Interviewer: Which surface of the target, a bacterial YebG family protein, does this nanobody cover?

Designer: A mostly helical face, where charged side chains surround hydrophobic ones, plus a neighbouring strand. All structures and outcomes here are inferred by computation, not observed.

Interviewer: The target sequence is: MAVITRYVVEHKGVEKFVTADKKEADQYDKMLDVADNLSEYIEGKGIKIEQSVLEELSIMLSKNKDSLSKLLKGITADVLLTEEKADVVDIEAKKAKKA

The starting nanobody is: DVQLVESGGGLVQAGGSLRVSCAASGRTFSINIMGWFRQAPGKEREFVAAISPLGAITYYADSVKGRFTISRDSAKNTVYLQMNSLKPEDTAVYYCAAEGPDFFRLSPTEESYDYWGQGTQVTVSS

Predicted structure:
């Protein structure tokens, strides 16, 4: 019998993600915190968006916050989307190393 | 440590309906982008559909729009593909896939998906 460690990421009292990797759990928890703050900020500005769409948008922005930062500095979406395609190859290499 | 397991494939007559399911084991995928791909004999694997983590956004290949519906049940850690008005050209092995947790691409490109199932055969007879 082996000791198995699992990290549970909860969001608003609901289990969202379970992993044996503490770094992955911490990263995901931080991602959700940023998404929550983005939603709150957008709502605070008075823009009416259906709640499920707002939450999805905020998660997308949180996961892509580096690209969002570059967009705000004037880098175009076309350039960033092209870079993301190149990063797909790099991500597959990193995934193989982690596996 | 993570596995995606497809089920629900089988033989169905043209014009019929079939629902395939994808269950994740080893951990929950409630915040991952999930997708379906398919590969017909002698062809390259092609995108079918993708769904956002909370299900608010879906994306479909043109060839299946209006006939196929992707959905998910986060509580069951399961993704579904409802296939209606099936055609013989829908015959393929259907694969469930997931983007890594860091990404929100909702992409038709198979390279964007880090996790893959072994597939389930769907055969549409004429």
């Amino acid at each position: 019998m082996a000791v198995i460690t699992r990290y549970v990421v909860e969001h608003k009292g609901v289990e969202k993600f379970v992993t044996a990797d503490k770094k992955e759990a911490d990263q995901y928890d931080k991602m959700l915190d940023v998404a929550d703050n983005l939603s709150e900020y957008i709502e605070g500005k008075g823009i009416k968006i259906e709640q499920s769409v707002l939450e999805e948008l905020s998660i997308m922005l949180s996961k892509n916050k580096d690209s969002l930062s570059k967009l705000l500095k004037g880098i175009t979406a076309d350039v960033l989307l092209t870079e993301e395609k190149a990063d797909v190859v790099d991500i597959e290499a990193k995934k193989a190393k982690k596996a | 440590d993570v596995q995606l397991v497809e089920s629900g494939g089988g033989l169905v007559q043209a014009g019929g309906s079939l629902r395939v399911s994808c269950a994740a084991s080893g951990r929950t995928f409630s915040i991952n982008i999930m997708g379906w791909f398919r590969q017909a004999p002698g062809k390259e694997r092609e995108f079918v559909a993708a769904i956002s983590p909370l299900g608010a956004i879906t994306y479909y290949a043109d060839s299946v729009k209006g006939r196929f519906t992707i959905s998910r049940d986060s509580a069951k850690n399961t993704v579904y593909l409802q296939m209606n008005s099936l055609k013989p050209e829908d015959t393929a092995v259907y694969y469930c896939a997931a983007e890594g947790p860091d990404f929100f691409r909702l992409s038709p490109t198979e390279e964007s998906y880090d996790y893959w199932g072994q597939g389930t055969q769907v055969t549409v007879s004429s």

Numbering runs sequentially along each chain, not by an antibody scheme. Call the best design so far the template. If it acquires A56V, which way would binding move?

Designer: Upward, the prediction says. In CDR2, the binder's Ala56 rests against the target's Ser52, Val53 and Glu56, with a backbone hydrogen bond to Glu56. Valine keeps all of that, and its extra methyl groups may fill the space better. Smaller contacts shift elsewhere too. This candidate becomes the template.

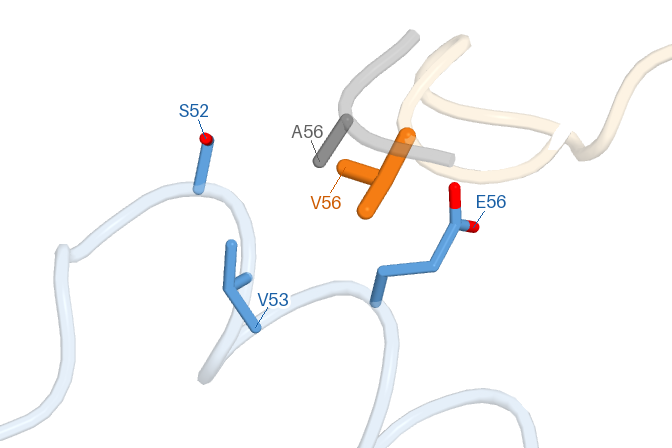
A56V beside the target's Ser52, Val53 and Glu56, with the old side chain gray, the new one orange and target residues blue. Each close-up shows one of several predicted models, with close polar atoms joined by dashes; only those that persist from model to model count as bonds in the text.

Interviewer: Does the V56Y variant hold the target more tightly?

Designer: Seemingly not; its predicted grip loosens. Valine fits against the target's Ser52, Val53 and Glu56, whereas the tyrosine candidate cannot be placed reliably. The ring may be too big for this spot. Valine stays.

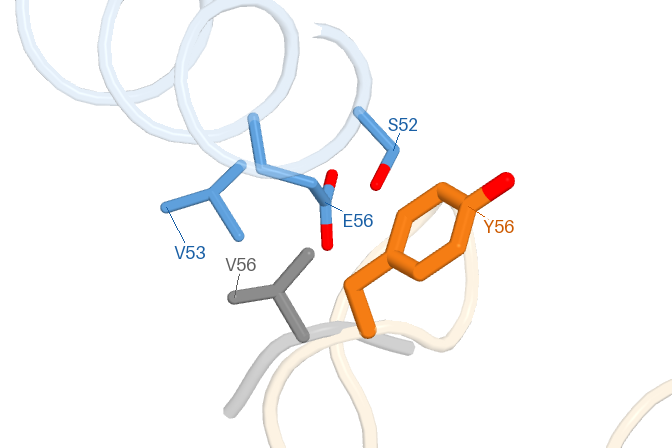
V56Y with the target's Ser52, Val53 and Glu56.

Interviewer: Does the nanobody bind better with F103H/F104M?

Designer: No, it is predicted to bind far worse. In CDR3, Phe103 only grazes the target's Lys63, but Phe104 lies against Glu56, Met60 and Lys63. With both replaced, no dependable pose emerges. Losing the better-seated ring is a plausible cause, though the mutations aren't separated.

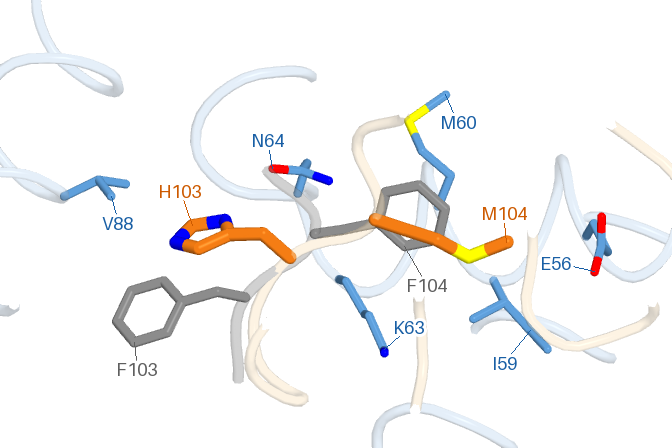
F103H/F104M near the target's Glu56, Met60 and Lys63.

Interviewer: Would P101V/D102N/F104S/S112T count as affinity maturation?

Designer: No, it sharply erodes predicted affinity. The binder's Pro101 touches the target's Tyr28 and bonds to Lys63 through its backbone, while binder residues Asp102 and Ser112 make only glancing contact. The Phe104 ring goes too. The pose becomes uncertain, and no single mutation can be blamed.

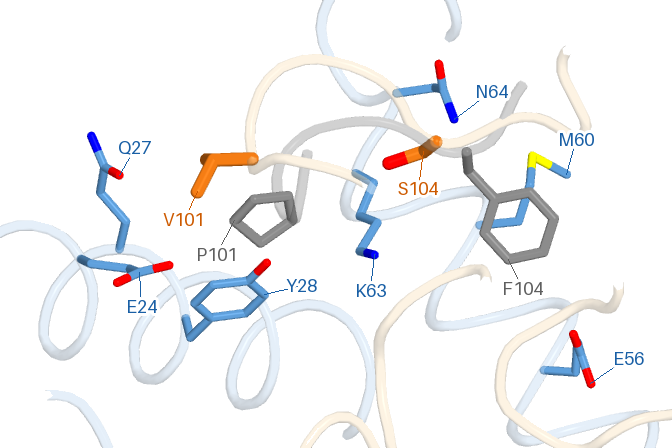
P101V and F104S near the target's Tyr28, Met60 and Lys63.

Interviewer: What does F104L alone do to the strength of the complex?

Designer: It greatly weakens the modelled complex, leaving no trustworthy pose. Leucine is still hydrophobic, so greasiness alone seems insufficient. A flat ring probably suits the target's Met60 and the hydrocarbon stem of Lys63 better. Phe104 stays.

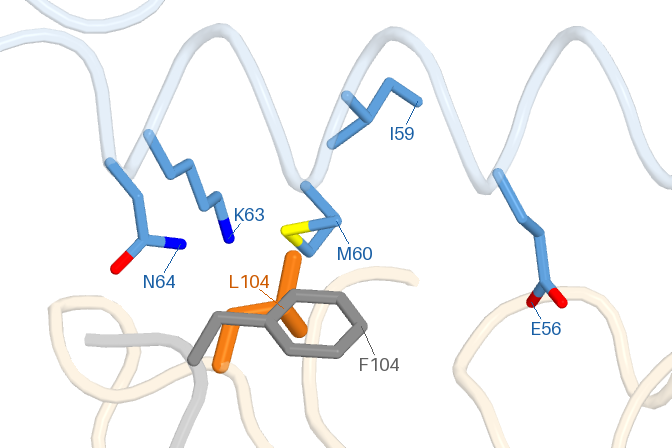
F104L with the target's Glu56, Met60 and Lys63.

Interviewer: Suppose the template acquires P53N. Where does binding go?

Designer: Steeply downward, in the prediction. The binder's Pro53 just brushes the target's Glu56, so contacts don't explain why the asparagine candidate has no settled pose. Proline restricts the backbone and may hold CDR2 in shape.

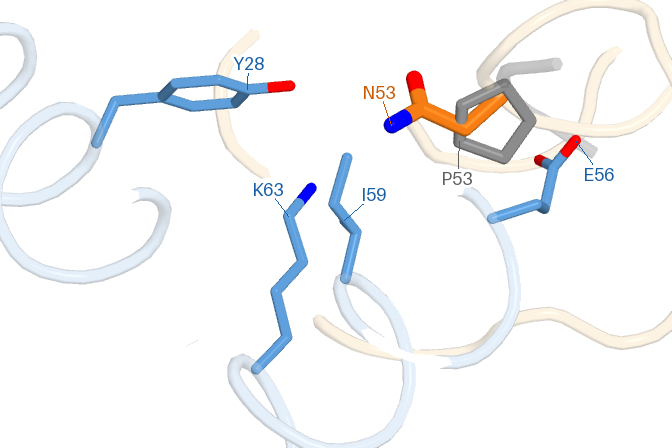
P53N near the target's Glu56 and Ile59.

Interviewer: Does I31Q/P53K/V56R/F104L grip more tightly?

Designer: Seemingly not; the computed grip is far looser, with no reliable pose. Ile31 in CDR1 gives up a hydrophobic side chain that lies against the target's Phe17 and Tyr28, and CDR2 gains long, positive side chains. F104L is very costly by itself, so this says little about the others.

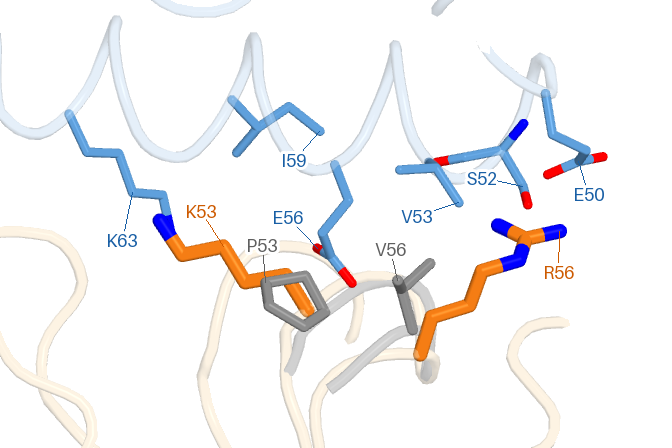
V56R and P53K, laid onto the template's pose, near the target's Ser52, Val53 and Glu56.

Interviewer: Is binding better with G55I/F104L?

Designer: No, far worse, as modelled. The binder's Gly55 offers a backbone hydrogen bond to the target's Glu56, and this candidate has no convincing pose. With F104L present again, the isoleucine can't be judged.

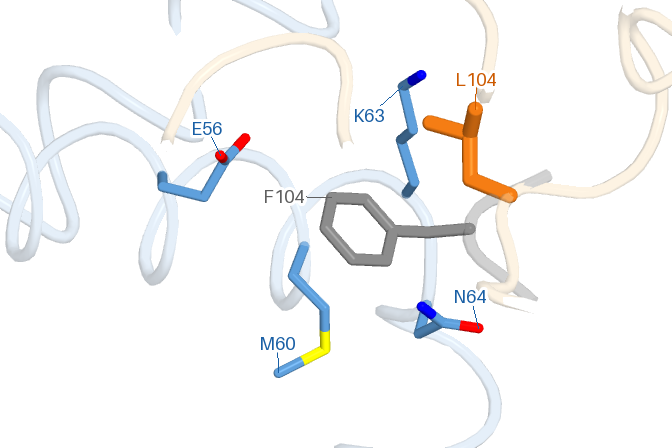
F104L, laid onto the template's pose, with the target's Glu56, Met60 and Lys63.

Interviewer: Would I31L/D102W be an affinity-maturing change?

Designer: Yes, predicted affinity rises greatly. Where Ile31 meets the target's Phe17 and Tyr28, leucine reaches Lys16, Leu32 and Ile59, keeping the backbone bond to Lys63. The binder's Asp102 hardly engages, but tryptophan lies along the target's Glu24, Gln27 and Tyr28 and hydrogen-bonds to Glu24.

That added packing may outweigh the losses, which include the binder's Arg27 salt bridge to the target's Glu24. The pair shares the credit and enters the template.

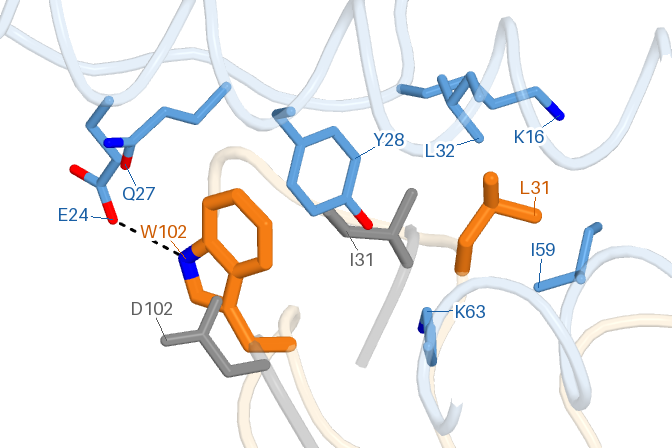
I31L/D102W among the target's Lys16, Glu24, Gln27, Tyr28, Leu32 and Ile59.

Interviewer: How does T28W/L31D/G55I/D114T affect the complex's strength?

Designer: It is predicted to weaken it. Tryptophan touches the target's Phe17 but lacks the backbone pairing that the binder's Thr28 makes with the target's Val18. Asp31 forms salt bridges with the target's Lys16 and Lys63, yet gives up leucine's contact with Leu32 and Ile59. The binder's Ile55 and Thr114 only skim the surface. The new charge pairs may not repay those losses, and the template stands.

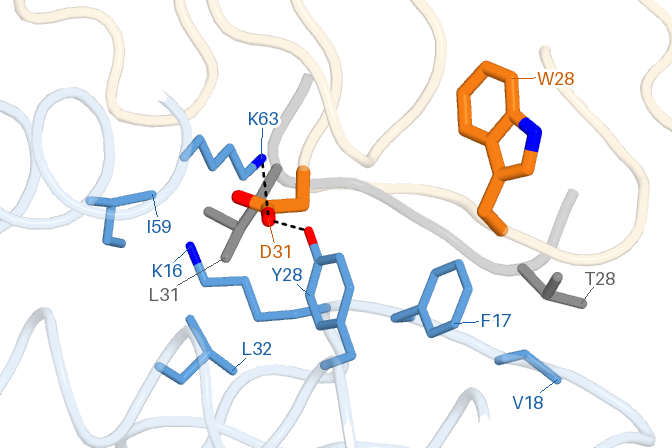
L31D and T28W near the target's Lys16, Phe17, Val18, Leu32 and Lys63.

Interviewer: If the template takes on N32D/I33P/P101G/W102G, which way does binding move?

Designer: Upward, most likely, going by the prediction. The binder's Asn32 has no steady contact, whereas aspartate hydrogen-bonds to the target's Tyr28 and forms a salt bridge with Lys63. Pro33 grazes Lys63, where Ile33 has no lasting partner.

In CDR3, the packing of Pro101 and Trp102 disappears, and the glycines bond through their backbones to the target's Gln27 and Tyr28 respectively. The binder's Arg27 regains its salt bridge to the target's Glu24. Flexible glycines may let the loop settle closer, but no mutation is isolated. All four carry forward.

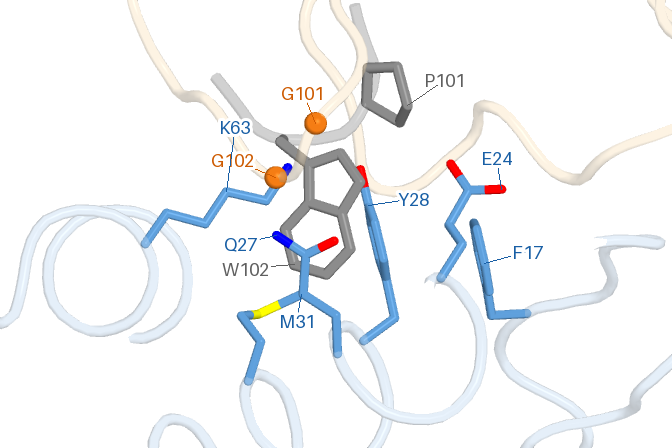
W102G and P101G near the target's Glu24, Gln27 and Tyr28.

Interviewer: Does the S52T/L54S variant hold on more tightly?

Designer: Seemingly not; its modelled hold slackens. The binder's Thr52 keeps serine's hydrogen bond to the target's Glu56. Ser54 adds its own bond there but loses leucine's contact with Glu55. The binder's Gly55 and Val56 also lose their backbone bonds to Glu56, and Val56 leaves the target's Val53, suggesting that the loop sits less well. Neither mutation is kept.

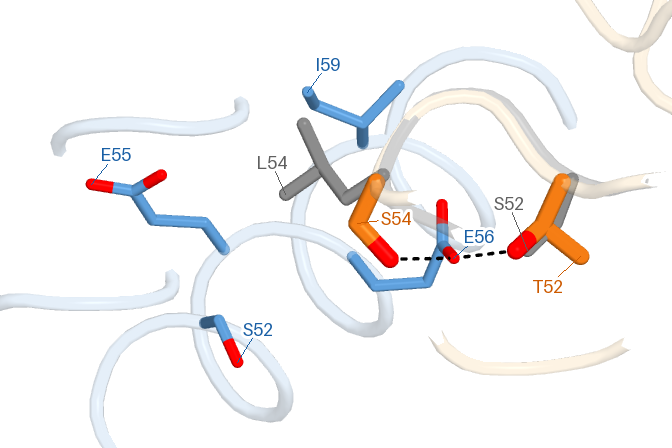
S52T/L54S with the target's Ser52, Glu55, Glu56 and Ile59.

Interviewer: Does it bind better with L54K?

Designer: No, about the same, by prediction. Like leucine, lysine lies against the target's Glu55 and Glu56 and keeps the backbone bond to Glu56. No salt bridge appears despite the opposite charges, so its hydrocarbon stem probably just stands in for leucine. Leu54 remains.

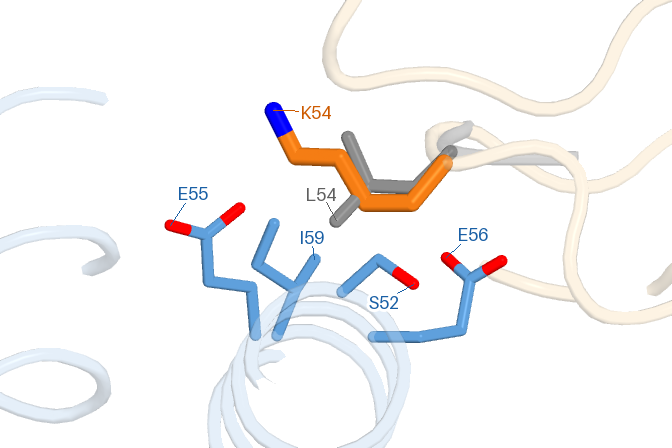
L54K beside the target's Glu55 and Glu56.

Interviewer: Would R27Y/L31P/L54N/G102R mature affinity?

Designer: No, computed affinity falls steeply, and the pose is unresolved. Tyrosine cannot reproduce the binder's Arg27 salt bridge to the target's Glu24, and proline replaces Leu31, which nestles against the target's Phe17, Tyr28 and Leu32. Asparagine makes binder position 54 polar, and arginine may crowd the close approach of Gly102. Any of these could contribute.

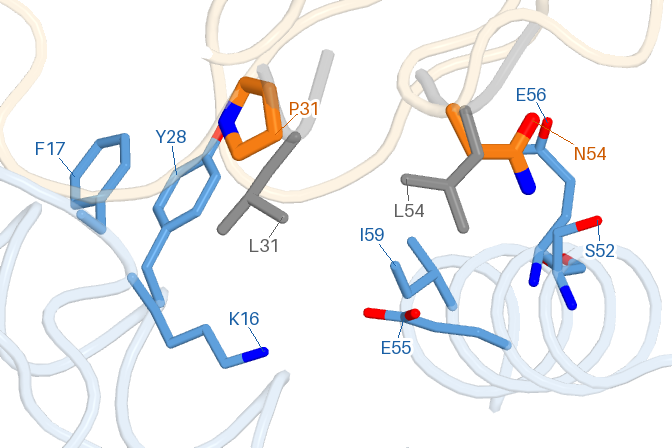
L31P and L54N, laid onto the template's pose, near the target's Phe17, Tyr28, Glu55 and Glu56.

Interviewer: What does F104N do to the complex?

Designer: It weakens it in the prediction. Phe104 now covers the target's Ile59, Met60 and Lys63. Asparagine hydrogen-bonds to Lys63 and stays against it, but leaves the other two, and nearby CDR3 backbone bonds rearrange. A polar bond apparently can't replace the ring's coverage, so phenylalanine stays.

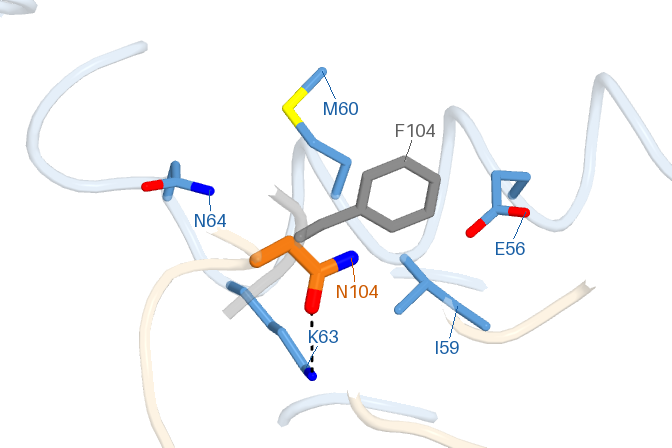
F104N with the target's Ile59, Met60 and Lys63.

Interviewer: With L54I in the template, where would binding head?

Designer: Probably nowhere; the prediction stays flat. Isoleucine keeps leucine's contacts with the target's Glu55 and Glu56 and also reaches its Ser52 and Ile59. Touching more residues brings no evident gain, and the template is unchanged.

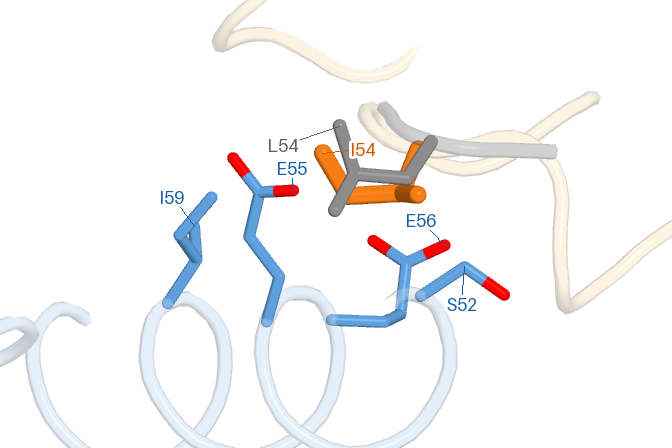
L54I among the target's Ser52, Glu55, Glu56 and Ile59.

Interviewer: Does the L54F variant grip more tightly?

Designer: Seemingly not; its predicted grip stays similar. The ring retains leucine's contacts and adds the target's Ile59, but the binder's Phe104 loses contact with that same residue. The changes may cancel, and leucine stays.

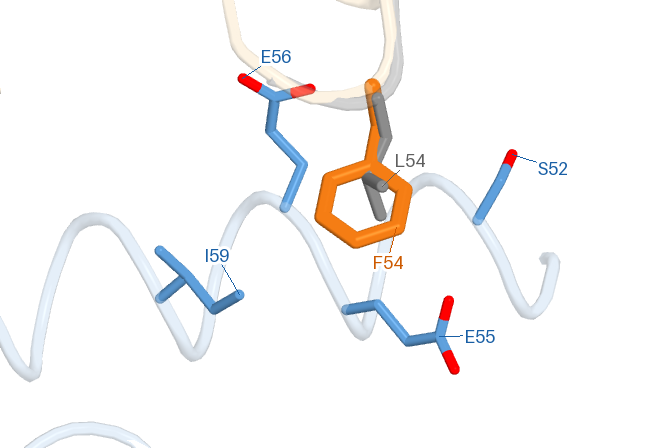
L54F with the target's Glu55, Glu56 and Ile59.

Interviewer: Which design comes out best overall?

Designer: The one carrying I31L/N32D/I33P/A56V/P101G/D102G relative to the start. It is predicted to bind far better than the starting nanobody, with a confidently modelled interface.

Its sequence is: DVQLVESGGGLVQAGGSLRVSCAASGRTFSLDPMGWFRQAPGKEREFVAAISPLGVITYYADSVKGRFTISRDSAKNTVYLQMNSLKPEDTAVYYCAAEGGGFFRLSPTEESYDYWGQGTQVTVSS

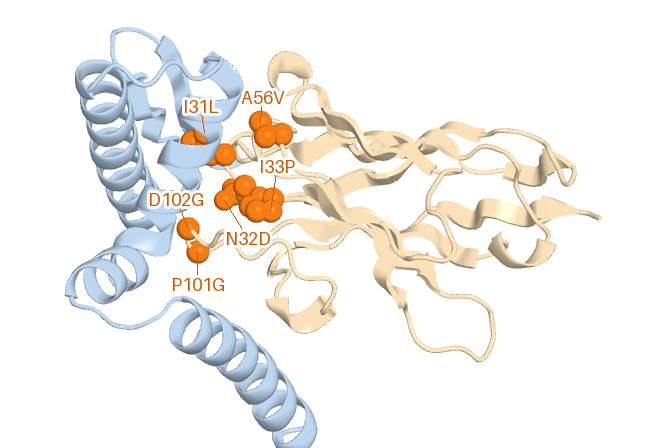
The final complex, with the target pale blue, the binder pale orange and side chains that differ from the start as orange spheres.

Interviewer: So what does this target want from a binder?

Designer: The predictions favor phenylalanine at binder position 104, over the target's Ile59, Met60 and Lys63. In CDR1, they favor hydrophobic Leu31 against the target's Phe17, Tyr28 and Leu32, with acidic Asp32 facing Lys63, although both arrive alongside other mutations. The binder's Arg27 pairs with the target's Glu24, and its Thr28 with the backbone of Val18. Glycines at binder positions 101 and 102, also introduced in a group, offer backbone bonds to the target's Gln27 and Tyr28.

In CDR2, the favored arrangement surrounds the target's Glu56 with hydrogen bonds, keeping Pro53 and a compact valine at binder position 56. Position 54 is tolerant, with leucine, lysine, isoleucine and phenylalanine faring alike. The predictions argue against tyrosine at 56, asparagine at 53, removing the ring at 104, and assuming that a new polar bond will pay for lost packing.